# Refining a nanobody against a DUF493 family protein

A methionine just short of the target's C terminus, the first of an adjacent pair, lies in a loop amid a site otherwise made largely of helices and strands. The target is a DUF493 family protein from Apibacter muscae, possibly one domain of it, and the binder is a 113-residue nanobody. All structures and outcomes here are computed, not measured.

Target sequence: MSNNEINSKDINNKNSEEFYDKLKIQLDESNTLPGKYMFKFIVPTESSKIAKIQKIFEFASPTFSMRDSKNNKYTSISVNIYAVDSTSIINYYKEVSLIEGVMML

Starting nanobody: DVQLVESGGGLVQPGGSLRLSCAASESISTVLAMAWYRQGPGEQRELVAVIDGLGKTKYADSVKGRFTISRDNAKNMVYLLMSNLRPEDTAVYYCNRYRKGPWGQGTQVTVSS

Folding the sequences together gives this model.
């Protein structure tokens, strides 16, 4: 049986759920919520992907800060919101993660 | 803050390979993004590779296809596998949380014929 790398998405899904579970515990233990939270993302510089991030946060009263990379391939986006609990933060991460090419910082 | 110690550098001929390691003093399982940077003689520090908490990766154009970043959260390790090394890859390599300081001592990679 050669290298069994056929379905890396299934492996990533298991790792991602474990990651979110641990992050939620850390957020709950920090006692910083409710309160300000900053998300940082990198996305390919495409108006559709940037618009998707803006829409995901549109009802969270977000403050956005954006900067394009030197070669205009990627956009760095910071999103500041008032987060009511850790579950809301995790859900925002999960929604943004569906954007193709997004990287969470 | 997490302390990060780089190792695995050395002298290698062009075309060779090295694996750099970054050992963390505490858990990185919830650290969202880890990165490798490098700084050549007289040059500014530049980003080489980034890996986020979900395993997604991004590379500088100059190393794409030759370098692979990975992380092992259970061992608190970040790796940079460097293949087909070129003289222009000569630099001190640093591991850090993406866009955060302070910097460690790094590990020297020298590619010379």
């Amino acid at each position: 049986m050669s290298n069994n790398e056929i379905n890396s998405k299934d492996i990533n899904n298991k790792n991602s759920e474990e990651f979110y579970d641990k992050l939620k515990i850390q957020l709950d233990e920090s006692n910083t919520l409710p309160g300000k939270y900053m998300f940082k993302f990198i996305v390919p510089t495409e108006s559709s992907k940037i618009a998707k991030i803006q829409k995901i946060f549109e009802f969270a009263s977000p403050t956005f800060s954006m900067r394009d990379s030197k070669n205009n391939k990627y956009t760095s986006i910071s999103v500041n919101i008032y987060a009511v609990d850790s579950t809301s933060i995790i859900n925002y991460y999960k929604e943004v993660s569906l954007i193709e090419g997004v990287m969470m910082l | 803050d997490v302390q990060l110690v780089e190792s695995g550098g050395g002298l290698v001929q062009p075309g060779g390979s090295l694996r750099l390691s970054c050992a963390a003093s505490e858990s990185i399982s919830t650290v969202l993004a880890m990165a490798w940077y490098r700084q050549g003689p007289g040059e500014q520090r530049e980003l080489v590779a980034v890996i986020d908490g979900l395993g997604k990766t991004k590379y500088a154009d100059s190393v794409k296809g030759r370098f692979t970043i990975s992380r092992d959260n259970a061992k608190n390790m970040v790796y940079l596998l460097m293949s087909n090394l070129r003289p222009e890859d000569t630099a001190v390599y640093y591991c850090n949380r993406y866009r955060k300081g302070p910097w460690g001592q790094g590990t020297q990679v020298t590619v010379s014929s």

Numbering runs sequentially along each chain, not by an antibody scheme. Each step makes replacements in the parent, the best design so far, and is compared with it.

## 1. D52N

In the binder's CDR2, D52 rests against target M103 and hydrogen-bonds to the M104 backbone. Asparagine is computed to be unfavorable. The variant has no reliable pose despite its similar shape, so the carboxylate itself may matter.

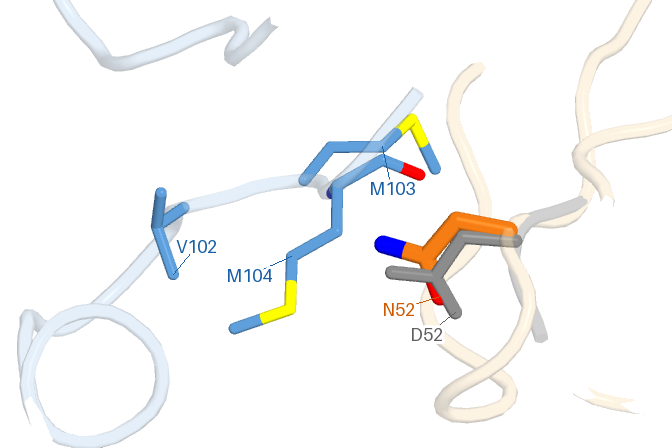
D52N laid onto the parent's pose, with the old side chain gray, the new one orange, and target V102, M103 and M104 blue. Only one of the repeated predictions is pictured each time, with dashes for its possible hydrogen bonds; only those that persist from model to model count as bonds in the text.

## 2. D52V

Valine now replaces the same aspartate beside target M103 and M104. It underperforms in silico, and its placement is uncertain. A nonpolar side chain cannot supply the hydrogen bond, which probably contributes.

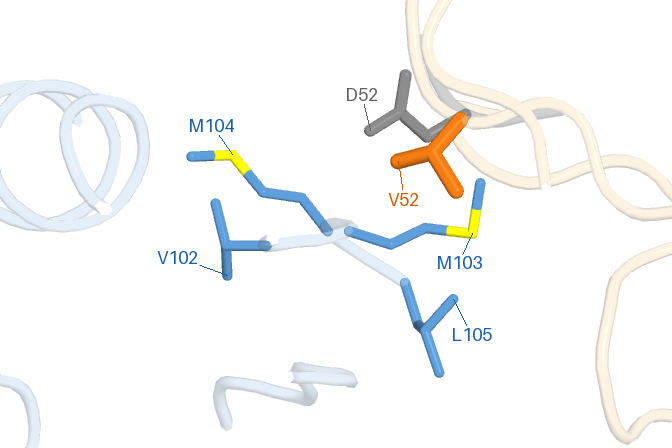
D52V overlaid on the parent's pose near target V102 to L105.

## 3. D52A

Alanine trims away the group that bonds to the target's M104 backbone. The result is inferior by the score, again without a dependable pose. Since even a small residue does poorly, crowding seems an unlikely common cause.

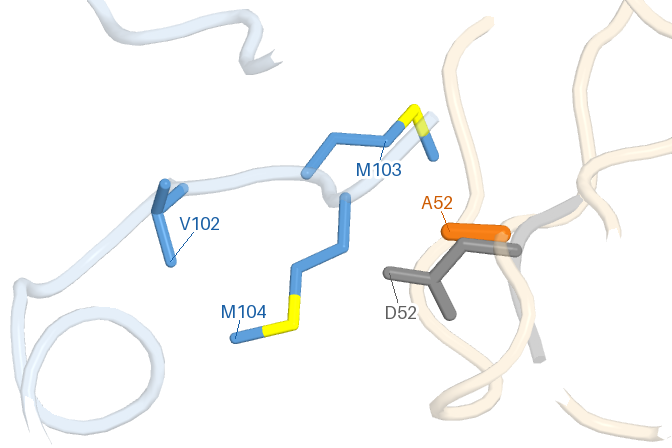
D52A overlaid on the parent's pose beside target V102, M103 and M104.

## 4. V50Y

V50, also in CDR2, lies against target M103. Tyrosine is predicted to be damaging. No trustworthy pose emerges, perhaps because the ring needs more room than the methionine leaves.

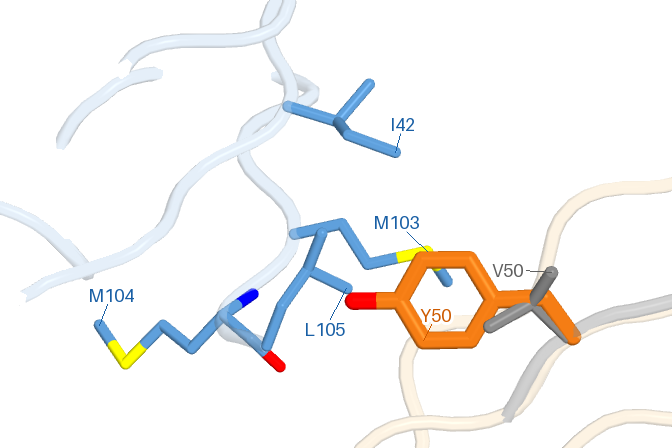
V50Y overlaid on the parent's pose among target I42, M103, M104 and L105.

## 5. T57S

T57 in CDR2 only grazes target M103. Serine is predicted to be tolerated, with no gain, so the parent stays. The light touch persists. Framework D61 gains a hydrogen bond to target N71, while binder L54 loses target Y20 and binder K56 loses its bond to the target's S97 backbone.

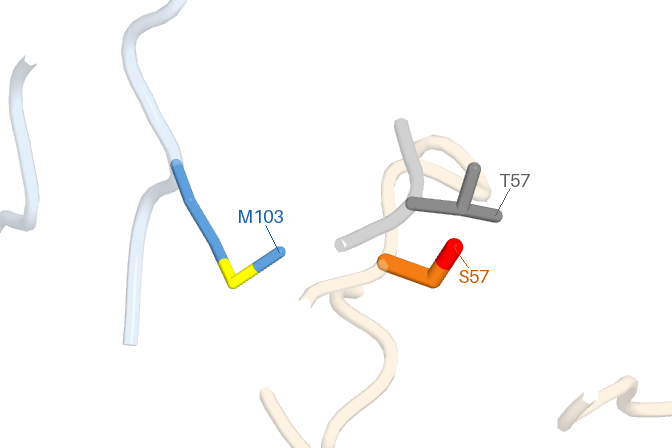
T57S next to target M103.

## 6. S29D+L32D+L54I

In CDR1, S29 brushes target F19 and K22, and L32 sits against F19, Y93 and L105. L54 in CDR2 meets target S16, F19, Y20 and M104. Together the replacements score about level with the parent and are not kept.

D29 skims target Q26, D32 has no stable contact, and I54 loses M104. Binder T30 and V31 now reach target F19, and binder D52 leans on M104. These gains may offset the losses, but the individual effects cannot be separated.

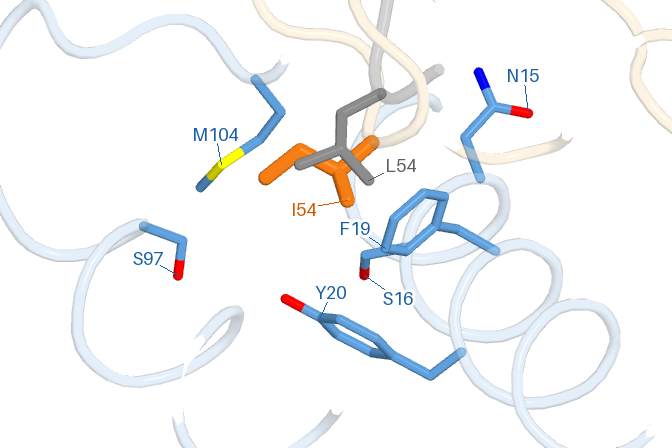
L54I amid target S16, F19, Y20 and M104.

## 7. L32I

Binder L32, against target F19, Y93 and L105, now changes alone. Isoleucine is computed to be neutral, and leucine stays. I32 trades target Y93 for M104, suggesting that this hydrophobic patch accepts either shape.

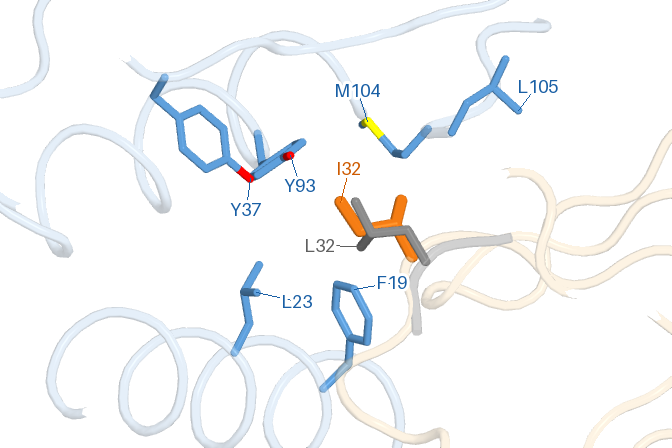
L32I with target F19, Y93, M104 and L105.

## 8. T30S

T30 in CDR1 contacts the target's helical K22 and Q26, hydrogen-bonding to the latter. Serine outperforms it in silico and enters the parent. S30 keeps the same interactions, so the contacts do not explain the gain. Meanwhile, R99 in the binder's CDR3 comes near target K40, a pairing of like charges.

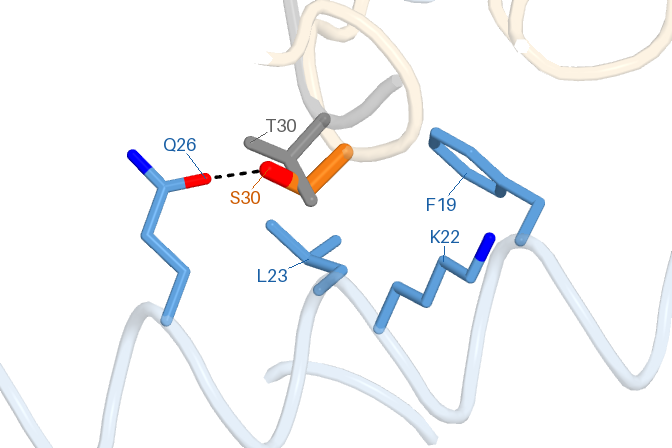
T30S facing target F19, K22, L23 and Q26.

## 9. D52N

In this parent, binder D52 touches target M103 without a clear backbone hydrogen bond. Asparagine is predicted to be severely damaging. The pose becomes unreliable, hinting that aspartate offers more than that bond, possibly through its charge or by shaping CDR2.

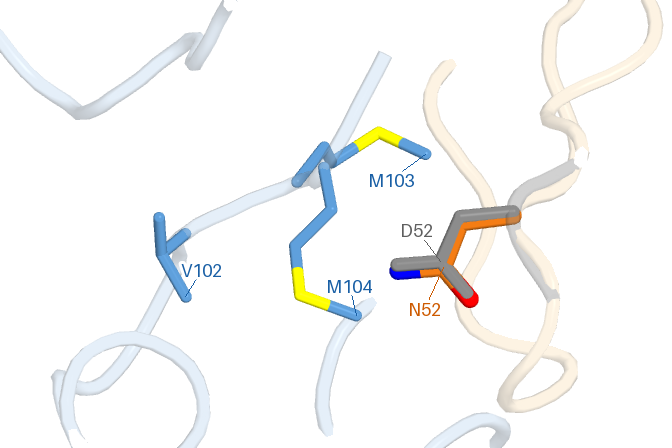
D52N laid onto the parent's pose by target V102, M103 and M104.

## 10. A33R

A33 in CDR1 nestles against L105, the target's terminal residue. Arginine is far inferior by the score. The model cannot place this variant with confidence; a long, charged side chain plausibly fits badly where a methyl group met leucine.

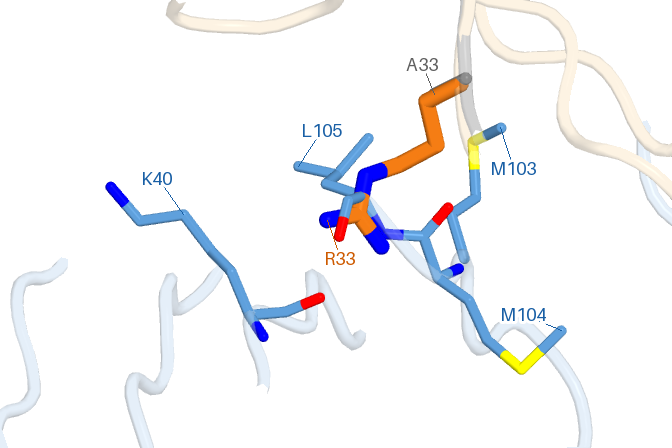
A33R overlaid on the parent's pose near target K40, M103, M104 and L105.

## 11. S30G+K56R+R99D

Binder S30 contacts target K22 and bonds to Q26, K56 in CDR2 bonds to the target's S97 backbone, and R99 sits near target K40. The combination is computed to be favorable and becomes the parent.

G30 gives up the hydrogen bond and only skims the target helix. R56 bonds to the backbones of target S97 and V102 and rests against V102. D99 forms a salt bridge with target K40. Turning repulsion into attraction is a plausible benefit, though no single replacement can take the credit.

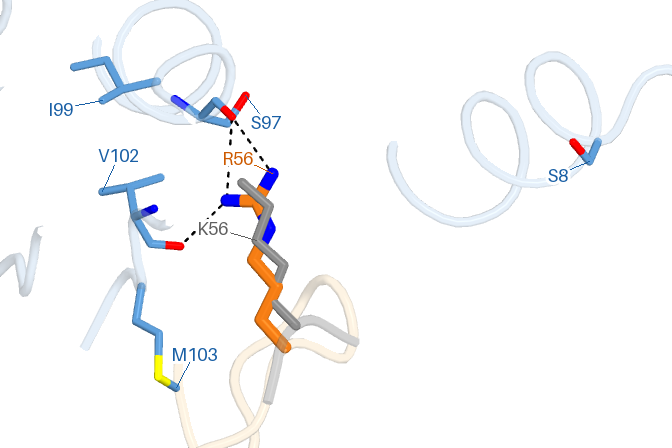
K56R alongside target S97, V102 and M103.

## 12. D52N

Binder D52 again both touches target M103 and bonds to the M104 backbone. Asparagine underperforms badly in silico, with no convincing pose. The changes elsewhere do not appear to relax the preference for aspartate.

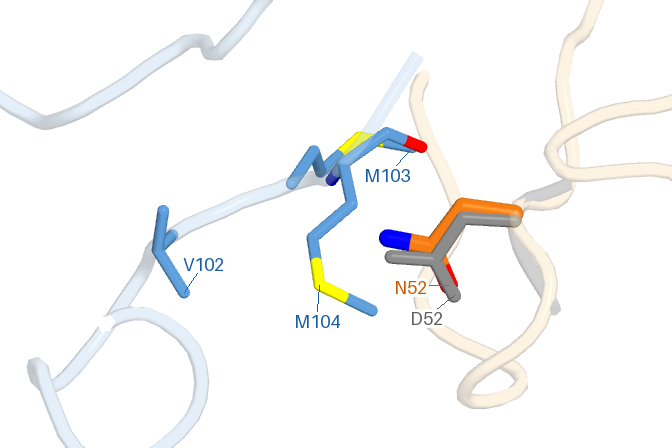
D52N superimposed on the parent's pose at target V102, M103 and M104.

## 13. K58L

K58 in CDR2 lies along target Y74 and M103. Leucine is predicted to be advantageous and is carried forward. L58 keeps both neighbors and adds the target's strand residue I42. This largely nonpolar surface probably suits a branched hydrocarbon better than a charged chain.

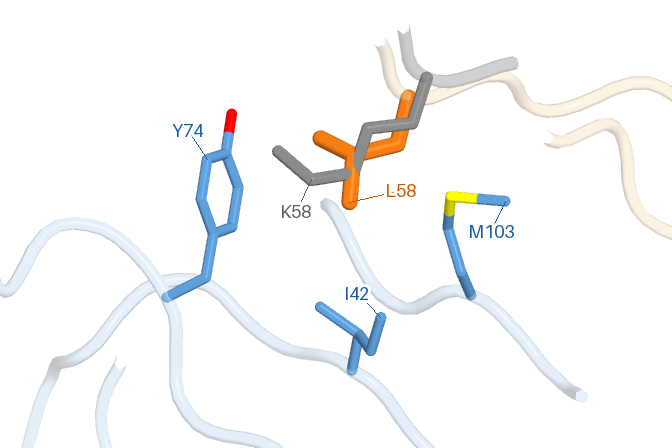
K58L against target I42, Y74 and M103.

## 14. L58Y

Tyrosine replaces the binder leucine that meets target I42, Y74 and M103. It is computed to be unfavorable. Y58 reaches the same residues, so the contacts leave the loss unexplained; the rigid ring or its hydroxyl may fit less well.

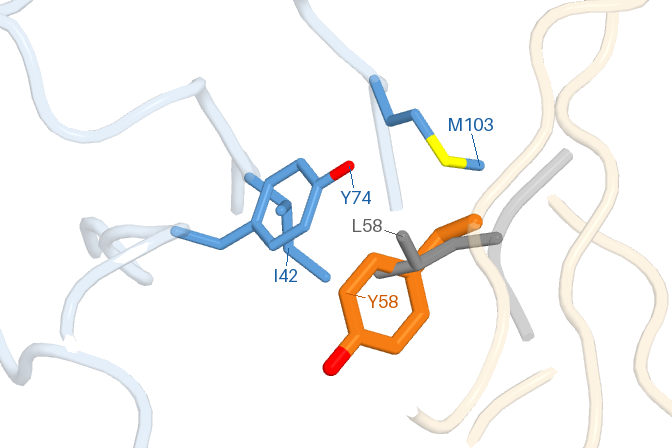
L58Y with target I42, Y74 and M103.

## 15. L32K

Binder L32 now contacts target L23, Y93 and L105. Lysine is predicted to be strongly damaging. K32 lies against target F19, Y93 and L105, and framework D61 gains a salt bridge with target K73. Holding a charge within this hydrophobic patch is probably costly. The aspartate of step 6 differed in staying clear of the patch, and it came with other replacements.

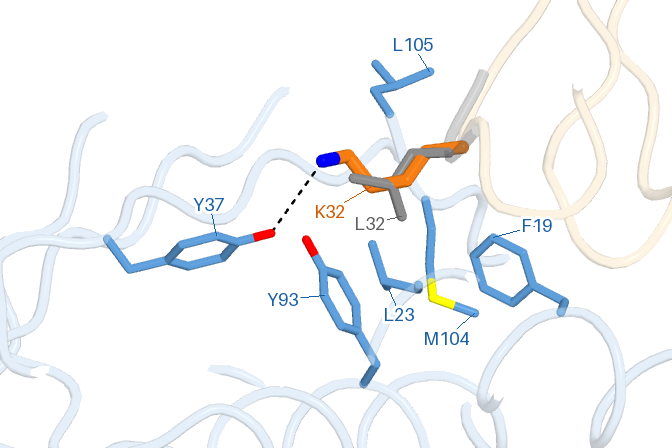
L32K among target F19, L23, Y93 and L105.

## 16. D99Y

Binder D99 forms the salt bridge with target K40. With tyrosine, the design is inferior by the score. Y99 finds no lasting partner, which supports the inference that the charge pair contributes.

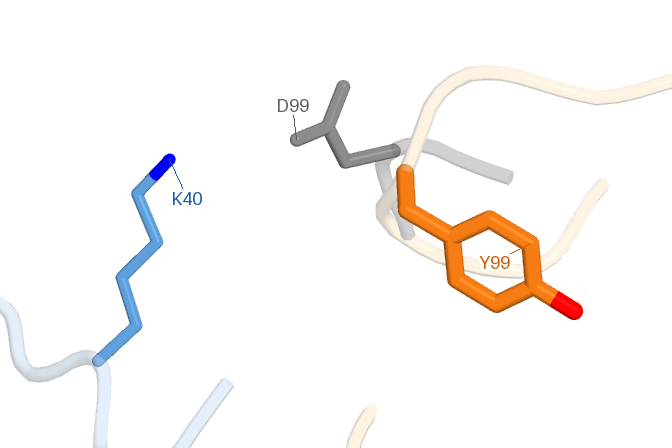
D99Y near target K40.

## 17. T57M

Binder T57 is still only in glancing contact with target M103. Methionine makes no real difference in silico and is not kept. M57 touches M103 just as lightly, while binder D61 gains a salt bridge with target K73 and binder L32 loses target L23. As with serine, position 57 seems peripheral.

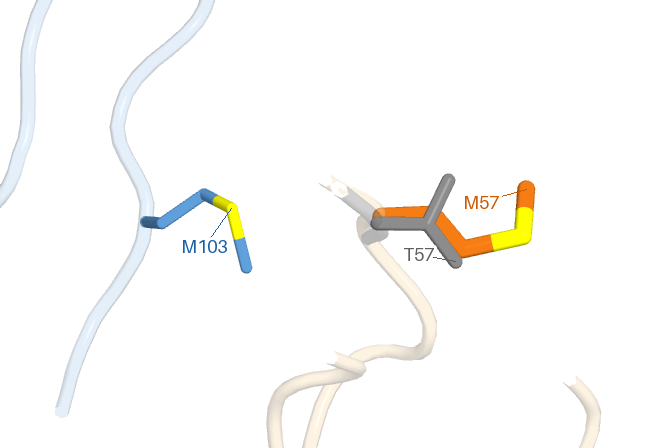
T57M beside target M103.

## What this target wants from a binder

The best design comes from step 13 and carries T30G+K56R+K58L+R99D. It is far superior to the start by the score, and its interface is predicted with confidence.

Final nanobody: DVQLVESGGGLVQPGGSLRLSCAASESISGVLAMAWYRQGPGEQRELVAVIDGLGRTLYADSVKGRFTISRDNAKNMVYLLMSNLRPEDTAVYYCNRYDKGPWGQGTQVTVSS

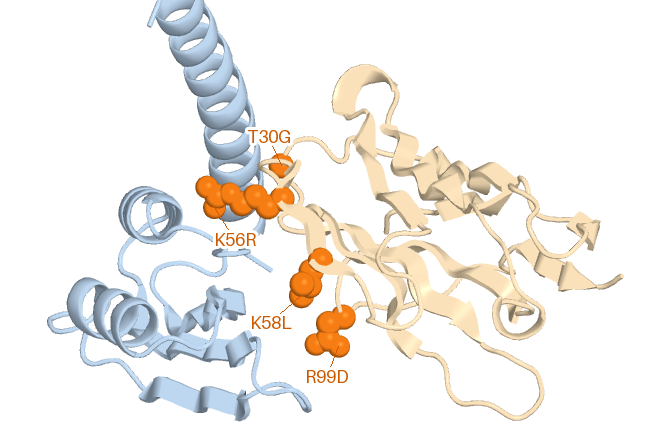
The final complex, with the target pale blue, the binder pale orange, and side chains that differ from the start as orange spheres.

The predictions favor a binder built around the target's C-terminal loop. Binder V50, D52 and L58 surround target M103. Keep aspartate at 52, where it bonds to the target's M104 backbone, a compact residue at 50, and leucine at 58 to reach target I42 and Y74.

Target L105 meets binder L32, A33 and Y98, with leucine or isoleucine suiting 32 and a small side chain suiting 33. Binder L54 covers target S16, F19 and M104. On the polar side, the favored design has an acid at 99 opposite target K40 and arginine at 56 bonding to the target's S97 and V102 backbones, although the arginine is never tested alone. Binder positions 30 and 57 appear more forgiving.

The predictions argue against asparagine, valine or alanine at binder position 52, tyrosine at 50, 58 or 99, lysine at 32, and arginine at 33.